The starting design is a 118-residue nanobody (VHH), modelled against a largely helical surface of an NAD(P)H-binding protein from Limosilactobacillus ingluviei. The target sequence may be just one domain of that protein.

Target: MSKKMVILGAAGQIARQLTVRLLAETDLNLVLYGRHVSQRLARWAANDRVTLVDGDFQDQARLQAALVGTDWSI

Starting nanobody: QVQLQESGGGLVQAGGSLRLSCAASGTVDSILFMGWYRQAPGKERELVAGITSGDVTNYADSVKSRFTISRDNAKNTVYLQMNSLKPEDTAVYYCAAETEYGDELDYWGQGTQVTVSS

Here is the predicted structure of the unmutated complex.
């Protein structure tokens, strides 16, 4: 029963480092949320543990949908 | 700065194998991800396989089970073993890298041609 974490601003420098560490060191499933992440982070698209969601902080409906079933967010 | 040098391309018959190498130099300690991309004439560049500094791998569906990416930390080199090659694998293959401090996929090699004849 793997847990889910949402990473906001997922294409940022810190977030990209964190994503690499979390995938290697945990069994978390990651939601990578941010502007244009489906394009910018496309290298993760084939990873079964990763979901890419385009949005910004003002898109409350999309953010809410990304948080459904999330155990943690950062 | 990171520099990437590909090698290992060539001509091979369908069903054959090739091994591509990508040697990284420069500020290699900062590399988060290295990957192989390919571009066939008239097509967009696509991810083939990638590996992180934590050894997490990703593969395009079209190459799963046939291609294997691996990394040699001592030499800062990434390899792509390509087995059961098909004519549709014909493309220029590029090595790319992403570092901690740059934008995503800031560094690209010059490319190496892979041609698979039927």
């Amino acid at each position: 029963m793997s847990k889910k974490m949402v990473i906001l601003g997922a294409a940022g420098q810190i977030a990209r480092q964190l994503t690499v560490r979390l995938l290697a060191e945990t069994d978390l499933n990651l939601v990578l949320y941010g502007r244009h992440v489906s394009q910018r982070l496309a290298r993760w698209a084939a990873n079964d543990r990763v979901t890419l969601v385009d949005g910004d902080f003002q898109d409350q409906a999309r953010l809410q949908a990304a948080l459904v079933g999330t155990d943690w967010s950062i | 700065q990171v520099q990437l040098q590909e090698s290992g391309g060539g001509l091979v018959q369908a069903g054959g194998s090739l091994r591509l190498s990508c040697a990284a130099s420069g500020t290699v300690d900062s590399i988060l991800f290295m990957g192989w991309y390919r571009q066939a004439p008239g097509k967009e560049r696509e991810l083939v396989a990638g590996i992180t500094s934590g050894d997490v791998t990703n593969y395009a569906d079209s190459v799963k089970s046939r291609f294997t990416i691996s990394r040699d930390n001592a030499k800062n080199t990434v390899y792509l073993q390509m087995n059961s090659l098909k004519p549709e694998d014909t493309a220029v293959y590029y090595c790319a890298a992403e570092t901690e401090y740059g934008d995503e996929l800031d560094y690209w090699g010059q490319g190496t041609q892979v041609t698979v004849s039927s």

Every structure and binding verdict here comes from computation, with no experimental measurement behind it. Residues are numbered sequentially along each chain, not by an antibody scheme.

The binder's CDR3 faces a cluster of target arginines. Glu98 forms salt bridges with Arg16 and Arg43, Glu104 forms one with Arg40, and the loop makes backbone hydrogen bonds to target Gln13 and Arg16. In CDR1, Leu32 rests against target Arg16 and Gln17, while Phe33 joins framework Leu47 on target Arg43. In CDR2, Thr52 meets target Val20 and Trp44, Val56 meets target Leu23 and Ala24, and Asn58 reaches target Trp44 and Asn47.

## Trial 1: positions 54 and 106

The substitutions are glycine 54 to tyrosine in CDR2 and aspartate 106 to leucine in CDR3. Gly54 only grazes target Val20 and Ala24, and Asp106 has no consistent partner.

The predicted verdict on this variant is an improved binder, and both substitutions carry forward. Tyr54 lies against target Val20, Arg21 and Ala24, Leu106 brushes target Arg43, and several other contacts rearrange. A ring covering helix surface that glycine leaves open is a plausible source of the gain, although the trial does not separate the two changes.

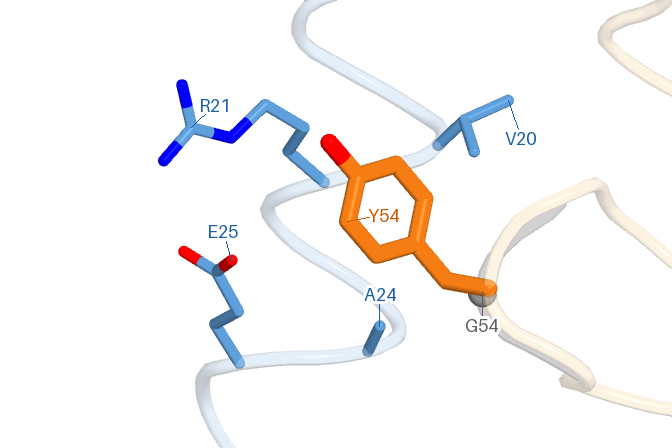
Glycine 54 to tyrosine, with the old residue in gray, the new side chain in orange, and target Val20, Arg21, Ala24 and Glu25 in blue. Only one of the repeated predictions is pictured each time, with dashes for its possible hydrogen bonds; only those that persist from model to model count as bonds in the text.

## Trial 2: position 104

Glutamate 104 to aspartate shortens a CDR3 acid that touches target Arg16 and forms a salt bridge with target Arg40.

The model says the interface is about as good as before, so the best design so far keeps Glu104. Aspartate preserves both the packing and the salt bridge, which suggests that either length can deliver the charge.

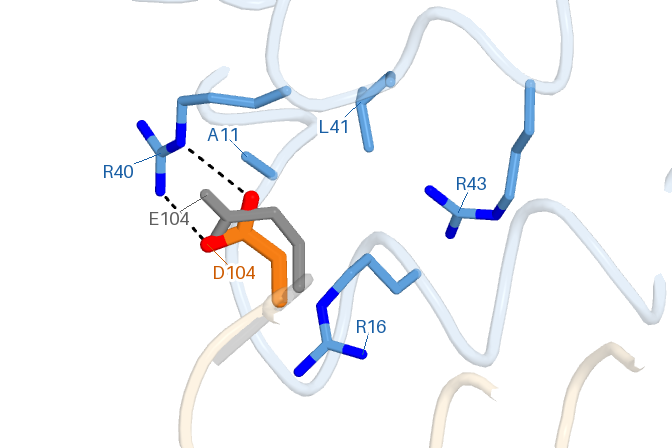
Glutamate 104 to aspartate, beside target Arg16, Arg40 and Arg43.

## Trial 3: positions 56 and 102

Valine 56 to isoleucine comes with glycine 102 to threonine. Val56 sits against target Ala24, and Gly102 makes backbone hydrogen bonds to target Gln13 and Arg16.

The takeaway is that predicted binding deteriorates sharply, and the pair is dropped. Ile56 still touches Ala24, but Thr102 loses the bond to Gln13, and binder Glu100 loses a backbone bond to target Gln17. A branched residue may distort CDR3 where glycine fits, though isoleucine could share the blame.

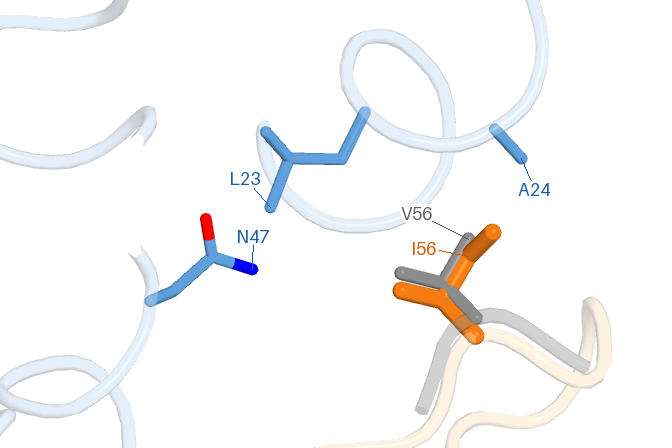
Valine 56 to isoleucine, near target Leu23, Ala24 and Asn47.

## Trial 4: positions 56 and 99

Here the substitutions are valine 56 to phenylalanine and threonine 99 to valine. Val56 contacts target Ala24, while Thr99 makes a backbone hydrogen bond to target Arg16.

The computed verdict is a severely impaired binder, and neither change is kept. The variant cannot be placed reliably on the target, so no contacts are available to explain the loss or assign it to either substitution.

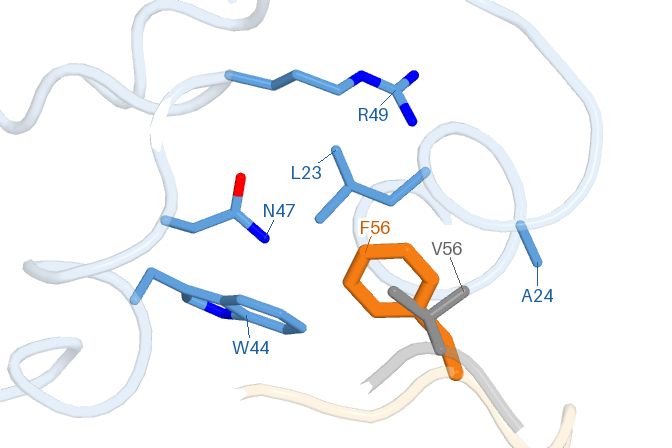
Valine 56 to phenylalanine, with target Leu23, Ala24, Trp44 and Asn47.

## Trial 5: position 102

Glycine 102 to proline changes only the CDR3 residue whose backbone bonds to target Gln13 and Arg16.

The model says this greatly weakens the interface, so glycine stays. Pro102 touches Gln13 but makes neither hydrogen bond. Binder Glu100 and Asp103 also lose backbone bonds, although Tyr101 gains one. Proline lacks an amide hydrogen and restricts the backbone, so it probably cannot reproduce the loop shape and bonding that glycine allows.

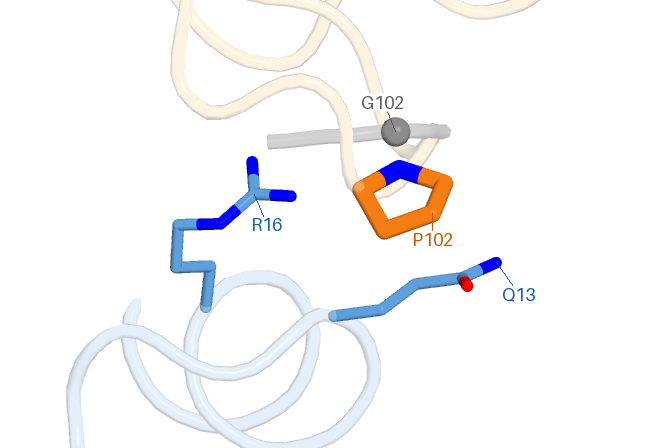
Glycine 102 to proline, beside target Gln13 and Arg16.

## Trial 6: position 59

Tyrosine 59 to leucine replaces a CDR2 ring that makes only glancing contact with target Ala46.

Here the takeaway is that predicted binding holds steady, and the substitution is not adopted. Leu59 is just as marginal to the interface, which probably explains the indifference. A hydrogen bond appears between binder Tyr54 and target Arg21 without clear benefit.

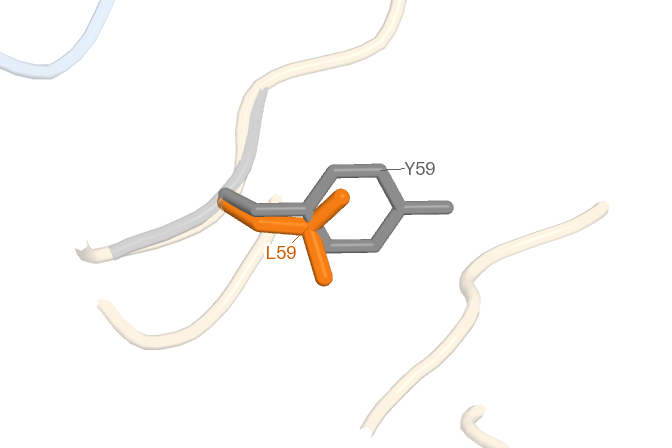
Tyrosine 59 to leucine, with no target residue close enough to be drawn.

## Trial 7: position 32

Leucine 32 to alanine trims the CDR1 side chain that lies against target Arg16 and Gln17.

The verdict is a binder predicted to be much impaired, and Leu32 is retained. No dependable bound arrangement emerges. Leucine can cover the nonpolar stems of arginine and glutamine, and a single methyl group is presumably too short to do the same.

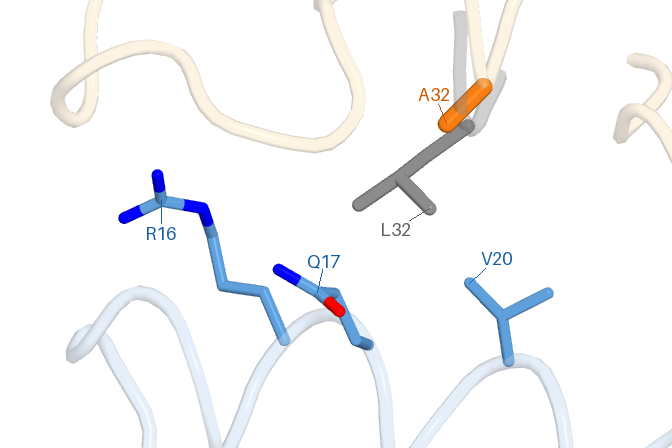
Leucine 32 to alanine, with target Arg16, Gln17 and Val20.

## Trial 8: positions 98 and 104

Glutamate 98 to aspartate and glutamate 104 to aspartate shorten two CDR3 acids together. Glu98 pairs with target Arg16 and Arg43, and Glu104 with target Arg40.

The model says the pair strengthens the interface, and this becomes the best design so far. The salt bridges all survive. Asp98 adds packing against Arg16, Asp104 reaches target Ala11, and binder Asn58 regains contact with target Trp44. Shorter acids may let the loop sit more snugly. Since Asp104 alone is neutral in trial 2, the gain seems to need Asp98, either by itself or in combination.

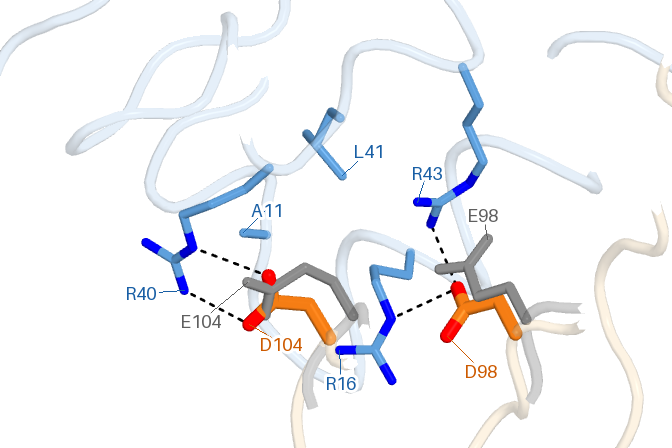
Glutamates 98 and 104 to aspartate, among target Ala11, Arg16, Arg40 and Arg43.

## Trial 9: positions 102 and 106

Glycine 102 to threonine now accompanies leucine 106 to glutamate. Gly102 bonds to target Gln13 and Arg16, while Leu106 only skims target Arg43.

The takeaway for this pair is a large fall in predicted binding, and it is discarded. Thr102 again loses the Gln13 bond, contacts thin elsewhere along CDR3, and Glu106 finds no lasting partner despite its complementary charge. The resemblance to trial 3 points toward threonine, without isolating it.

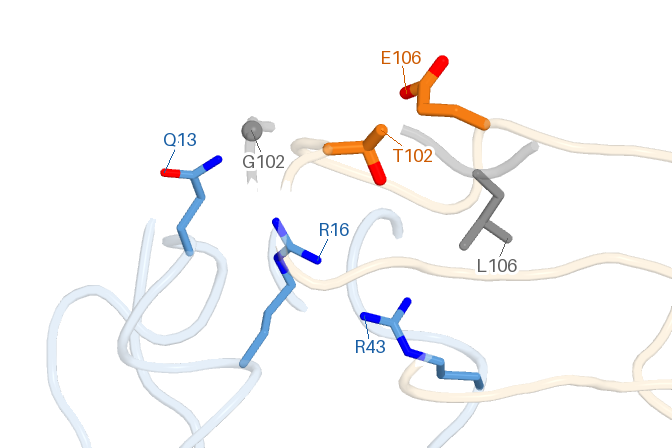
Glycine 102 to threonine and leucine 106 to glutamate, with target Gln13, Arg16 and Arg43.

## Trial 10: positions 98 and 100

This trial combines aspartate 98 to glutamate with glutamate 100 to valine. Asp98 packs and pairs with target Arg16 and Arg43. Glu100 lies against target Gln17 and makes a backbone bond to it.

The modelled verdict is an impaired binder, so neither change carries forward. Glu98 keeps the salt bridges but loses packing on Arg16. Val100 still touches Gln17, but its backbone bond moves to target Gln13, which binder Gly102 releases. Both the longer acid and the rearranged loop could contribute.

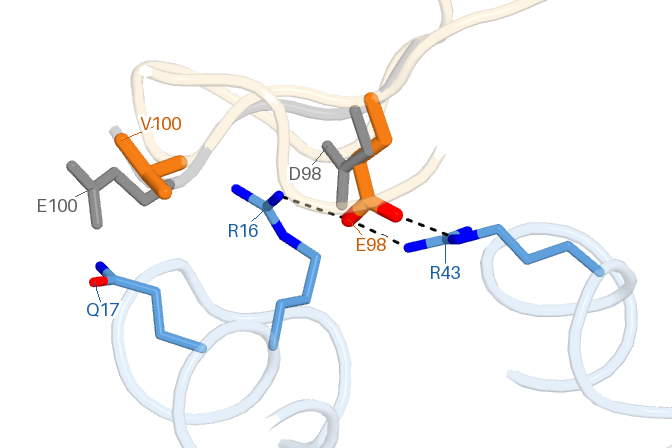
Aspartate 98 to glutamate and glutamate 100 to valine, with target Arg16, Gln17 and Arg43.

## Trial 11: positions 54 and 58

Tyrosine 54 to glutamine and asparagine 58 to leucine both alter CDR2. Tyr54 covers target Val20, Arg21 and Ala24. Asn58 touches target Trp44 and hydrogen-bonds to target Asn47.

According to the model, the interface is far weaker, and the pair is set aside. The variant's placement is uncertain. Losing a broad ring together with a hydrogen-bonding amide is a plausible cause, but their separate costs are unknown.

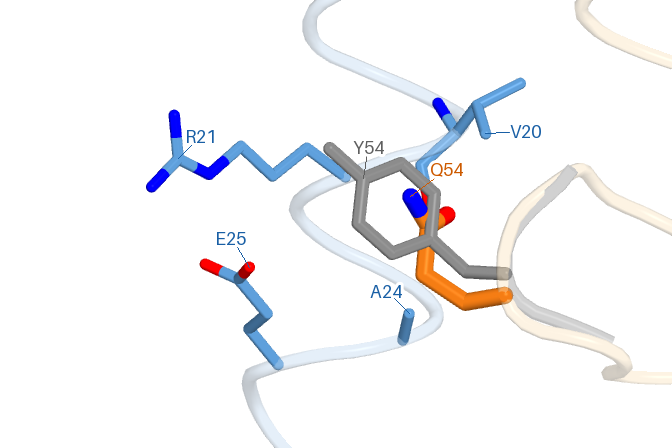
Tyrosine 54 to glutamine, laid onto the earlier design's pose near target Val20, Arg21, Ala24 and Glu25.

## Trial 12: position 58

Asparagine 58 to tyrosine puts an aromatic ring where the small amide meets target Trp44 and Asn47.

The takeaway is that computed binding deteriorates, and the best design so far is unchanged. Tyr58 rests on target Ala46, giving up both earlier partners and the hydrogen bond. That small nonpolar contact apparently does not repay the loss.

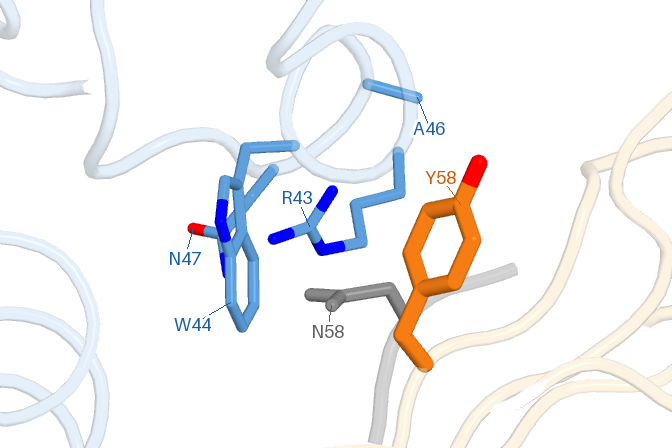
Asparagine 58 to tyrosine, beside target Arg43, Trp44, Ala46 and Asn47.

## Trial 13: positions 102 and 104

Glycine 102 to leucine is paired with aspartate 104 to asparagine. Gly102 bonds to target Gln13 and Arg16. Asp104 touches target Ala11 and Arg16 and forms a salt bridge with target Arg40.

The predicted verdict is an impaired binder, and both changes are dropped. Leu102 keeps only the Arg16 bond, while neutral Asn104 touches only Arg40, with no salt bridge. Reduced backbone freedom and lost charge are both reasonable explanations.

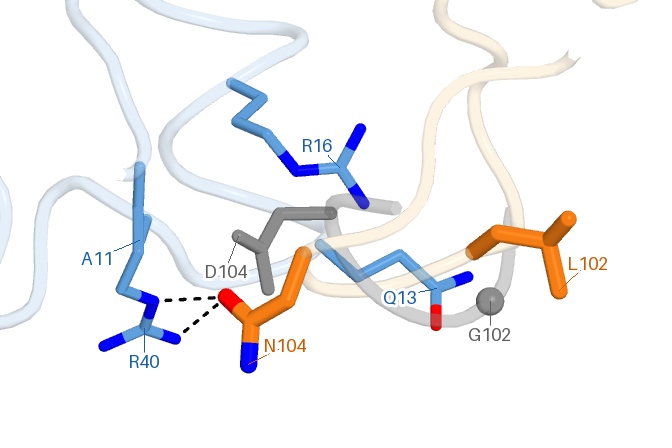
Glycine 102 to leucine and aspartate 104 to asparagine, with target Ala11, Gln13, Arg16 and Arg40.

## Trial 14: positions 32 and 103

Leucine 32 to alanine comes with aspartate 103 to glutamate. Leu32 leans on target Arg16 and Gln17, and Asp103 makes a backbone bond to that same arginine.

The model says the interface weakens severely, and the variant, which has no trustworthy pose, is not kept. Trial 7 suggests that alanine alone could account for this, so little can be learned about Glu103 except that it offers no rescue.

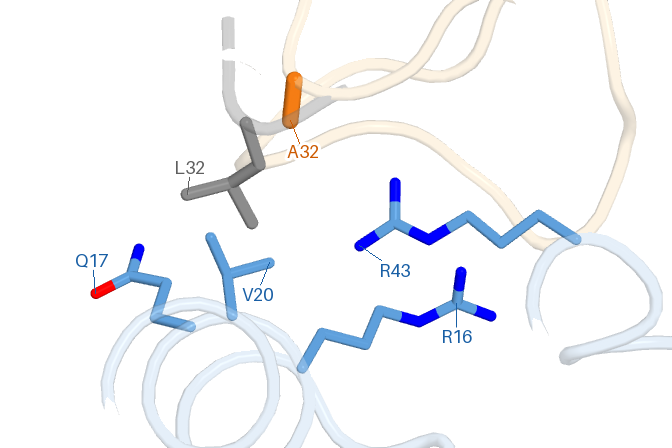
Leucine 32 to alanine, near target Arg16, Gln17, Val20 and Arg43.

## Trial 15: positions 54 and 58

The substitutions are tyrosine 54 to glycine and asparagine 58 to phenylalanine. Tyr54 spans target Val20, Arg21 and Ala24, and Asn58 engages target Trp44 and Asn47.

The takeaway is a steep drop in predicted binding, so neither is adopted. No convincing bound structure results. The starting design does dock with Gly54, so the missing tyrosine may be only part of the cause. Phenylalanine also has no polar group to replace the hydrogen bond of asparagine.

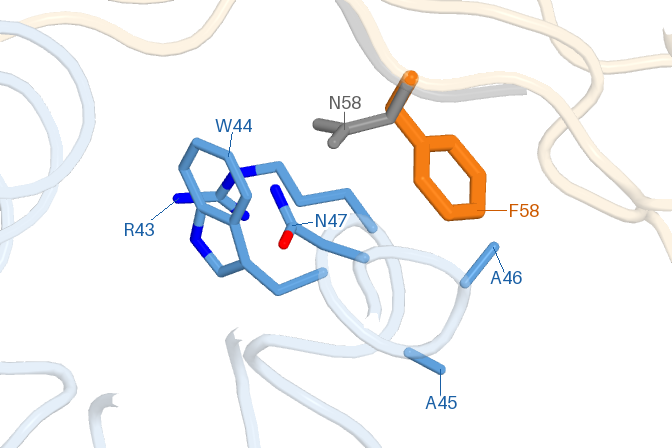
Asparagine 58 to phenylalanine, laid onto the earlier design's pose near target Arg43, Trp44, Ala46 and Asn47.

## Trial 16: position 59

Tyrosine 59 to arginine introduces a positive charge at a residue that just brushes target Ala46.

The computed verdict is an equivalent binder, and Tyr59 stays. Arg59 makes the same faint contact. With aromatic, aliphatic and charged residues all faring alike, this side chain appears to contribute little to the interface.

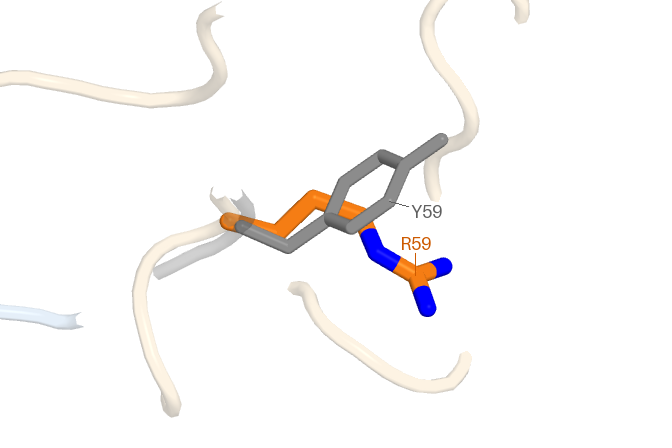
Tyrosine 59 to arginine, with no target residue near enough to be drawn.

## Trial 17: position 56

Valine 56 to tryptophan enlarges the CDR2 side chain that rests on target Ala24.

The model says this weakens the interface greatly, so valine remains. Trp56 keeps Ala24 and reaches target Trp44 and Asn47. However, binder Thr52 and Asn58 both lose contact with Trp44, and Asn58 loses its hydrogen bond to Asn47. The large ring seems to gain its contacts by displacing its neighbors.

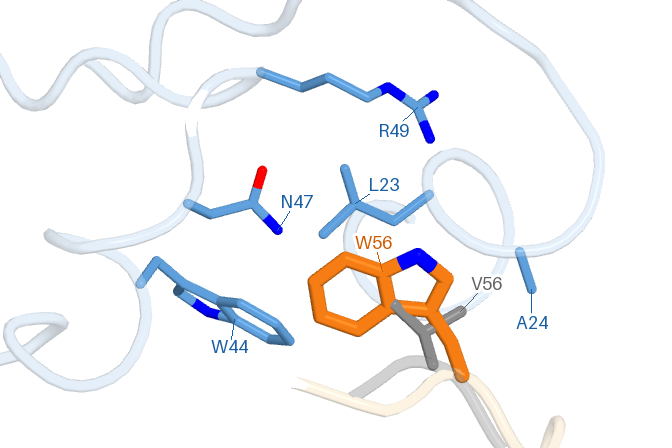
Valine 56 to tryptophan, with target Leu23, Ala24, Trp44 and Asn47.

## Trial 18: position 58

Asparagine 58 to tryptophan replaces the amide that touches target Trp44 and hydrogen-bonds to target Asn47.

The takeaway is that predicted binding improves, and the substitution is kept. Trp58 spreads across target Arg43, Trp44, Ala46 and Asn47 and hydrogen-bonds to the backbone of Arg43. Binder Leu106 also settles against that arginine. The indole probably suits this site because it combines a broad face with a well-placed NH donor, a fit that tyrosine does not achieve.

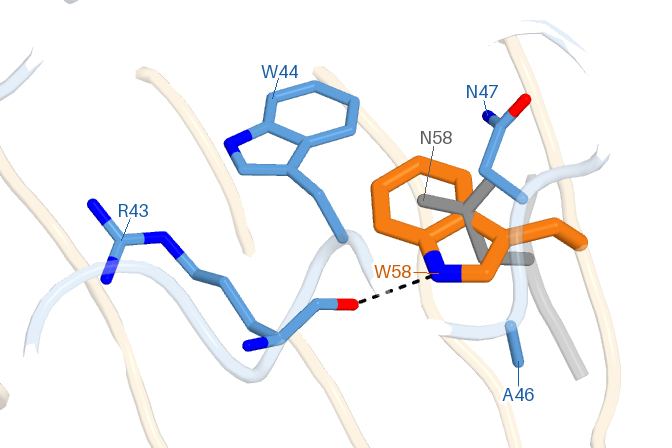
Asparagine 58 to tryptophan, beside target Arg43, Trp44, Ala46 and Asn47.

## What this target wants from a binder

The best design overall comes from trial 18: QVQLQESGGGLVQAGGSLRLSCAASGTVDSILFMGWYRQAPGKERELVAGITSYDVTWYADSVKSRFTISRDNAKNTVYLQMNSLKPEDTAVYYCAADTEYGDDLLYWGQGTQVTVSS

It carries Tyr54, Trp58, Asp98, Asp104 and Leu106. Its predicted binding is far better than that of the starting design, and its interface is modelled with confidence.

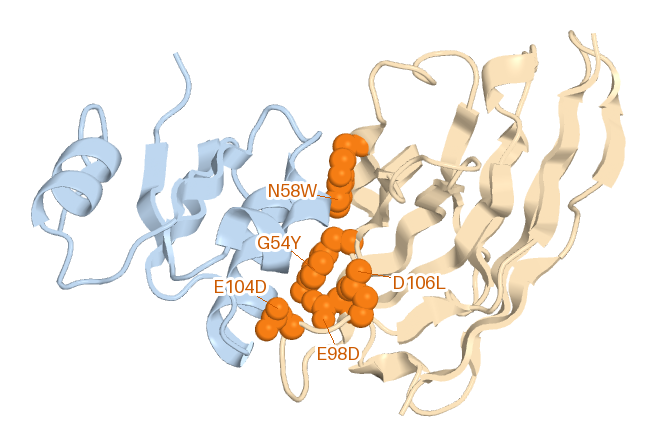
The whole final complex, with the target in pale blue, the binder in pale orange, and side chains that differ from the start as orange spheres.

The predictions favor an acidic CDR3 facing target Arg16, Arg40 and Arg43, with aspartates at binder positions 98 and 104 as the best combination tried. They also favor glycine at 102, within a run of backbone hydrogen bonds to target Gln13, Arg16 and Gln17. Every variant that replaces it fares worse, although only proline is tested alone.

Around that loop, the predictions favor side chains sized to their sites: leucine at 32, compact valine at 56, and tryptophan at 58 for both packing and hydrogen bonding. Tyrosine at 54 covers the target helix around Val20 and Ala24, and leucine at 106 meets target Arg43, though their benefit is seen only as a pair. Position 59 tolerates varied chemistry.

The changes to avoid, on these predictions, are trimming binder Leu32 to alanine, stiffening the backbone at 102, and crowding position 56 with a large ring. Aromatic residues are not interchangeable at 58 either, where the favored ring is the one that extends the packing while still making a hydrogen bond.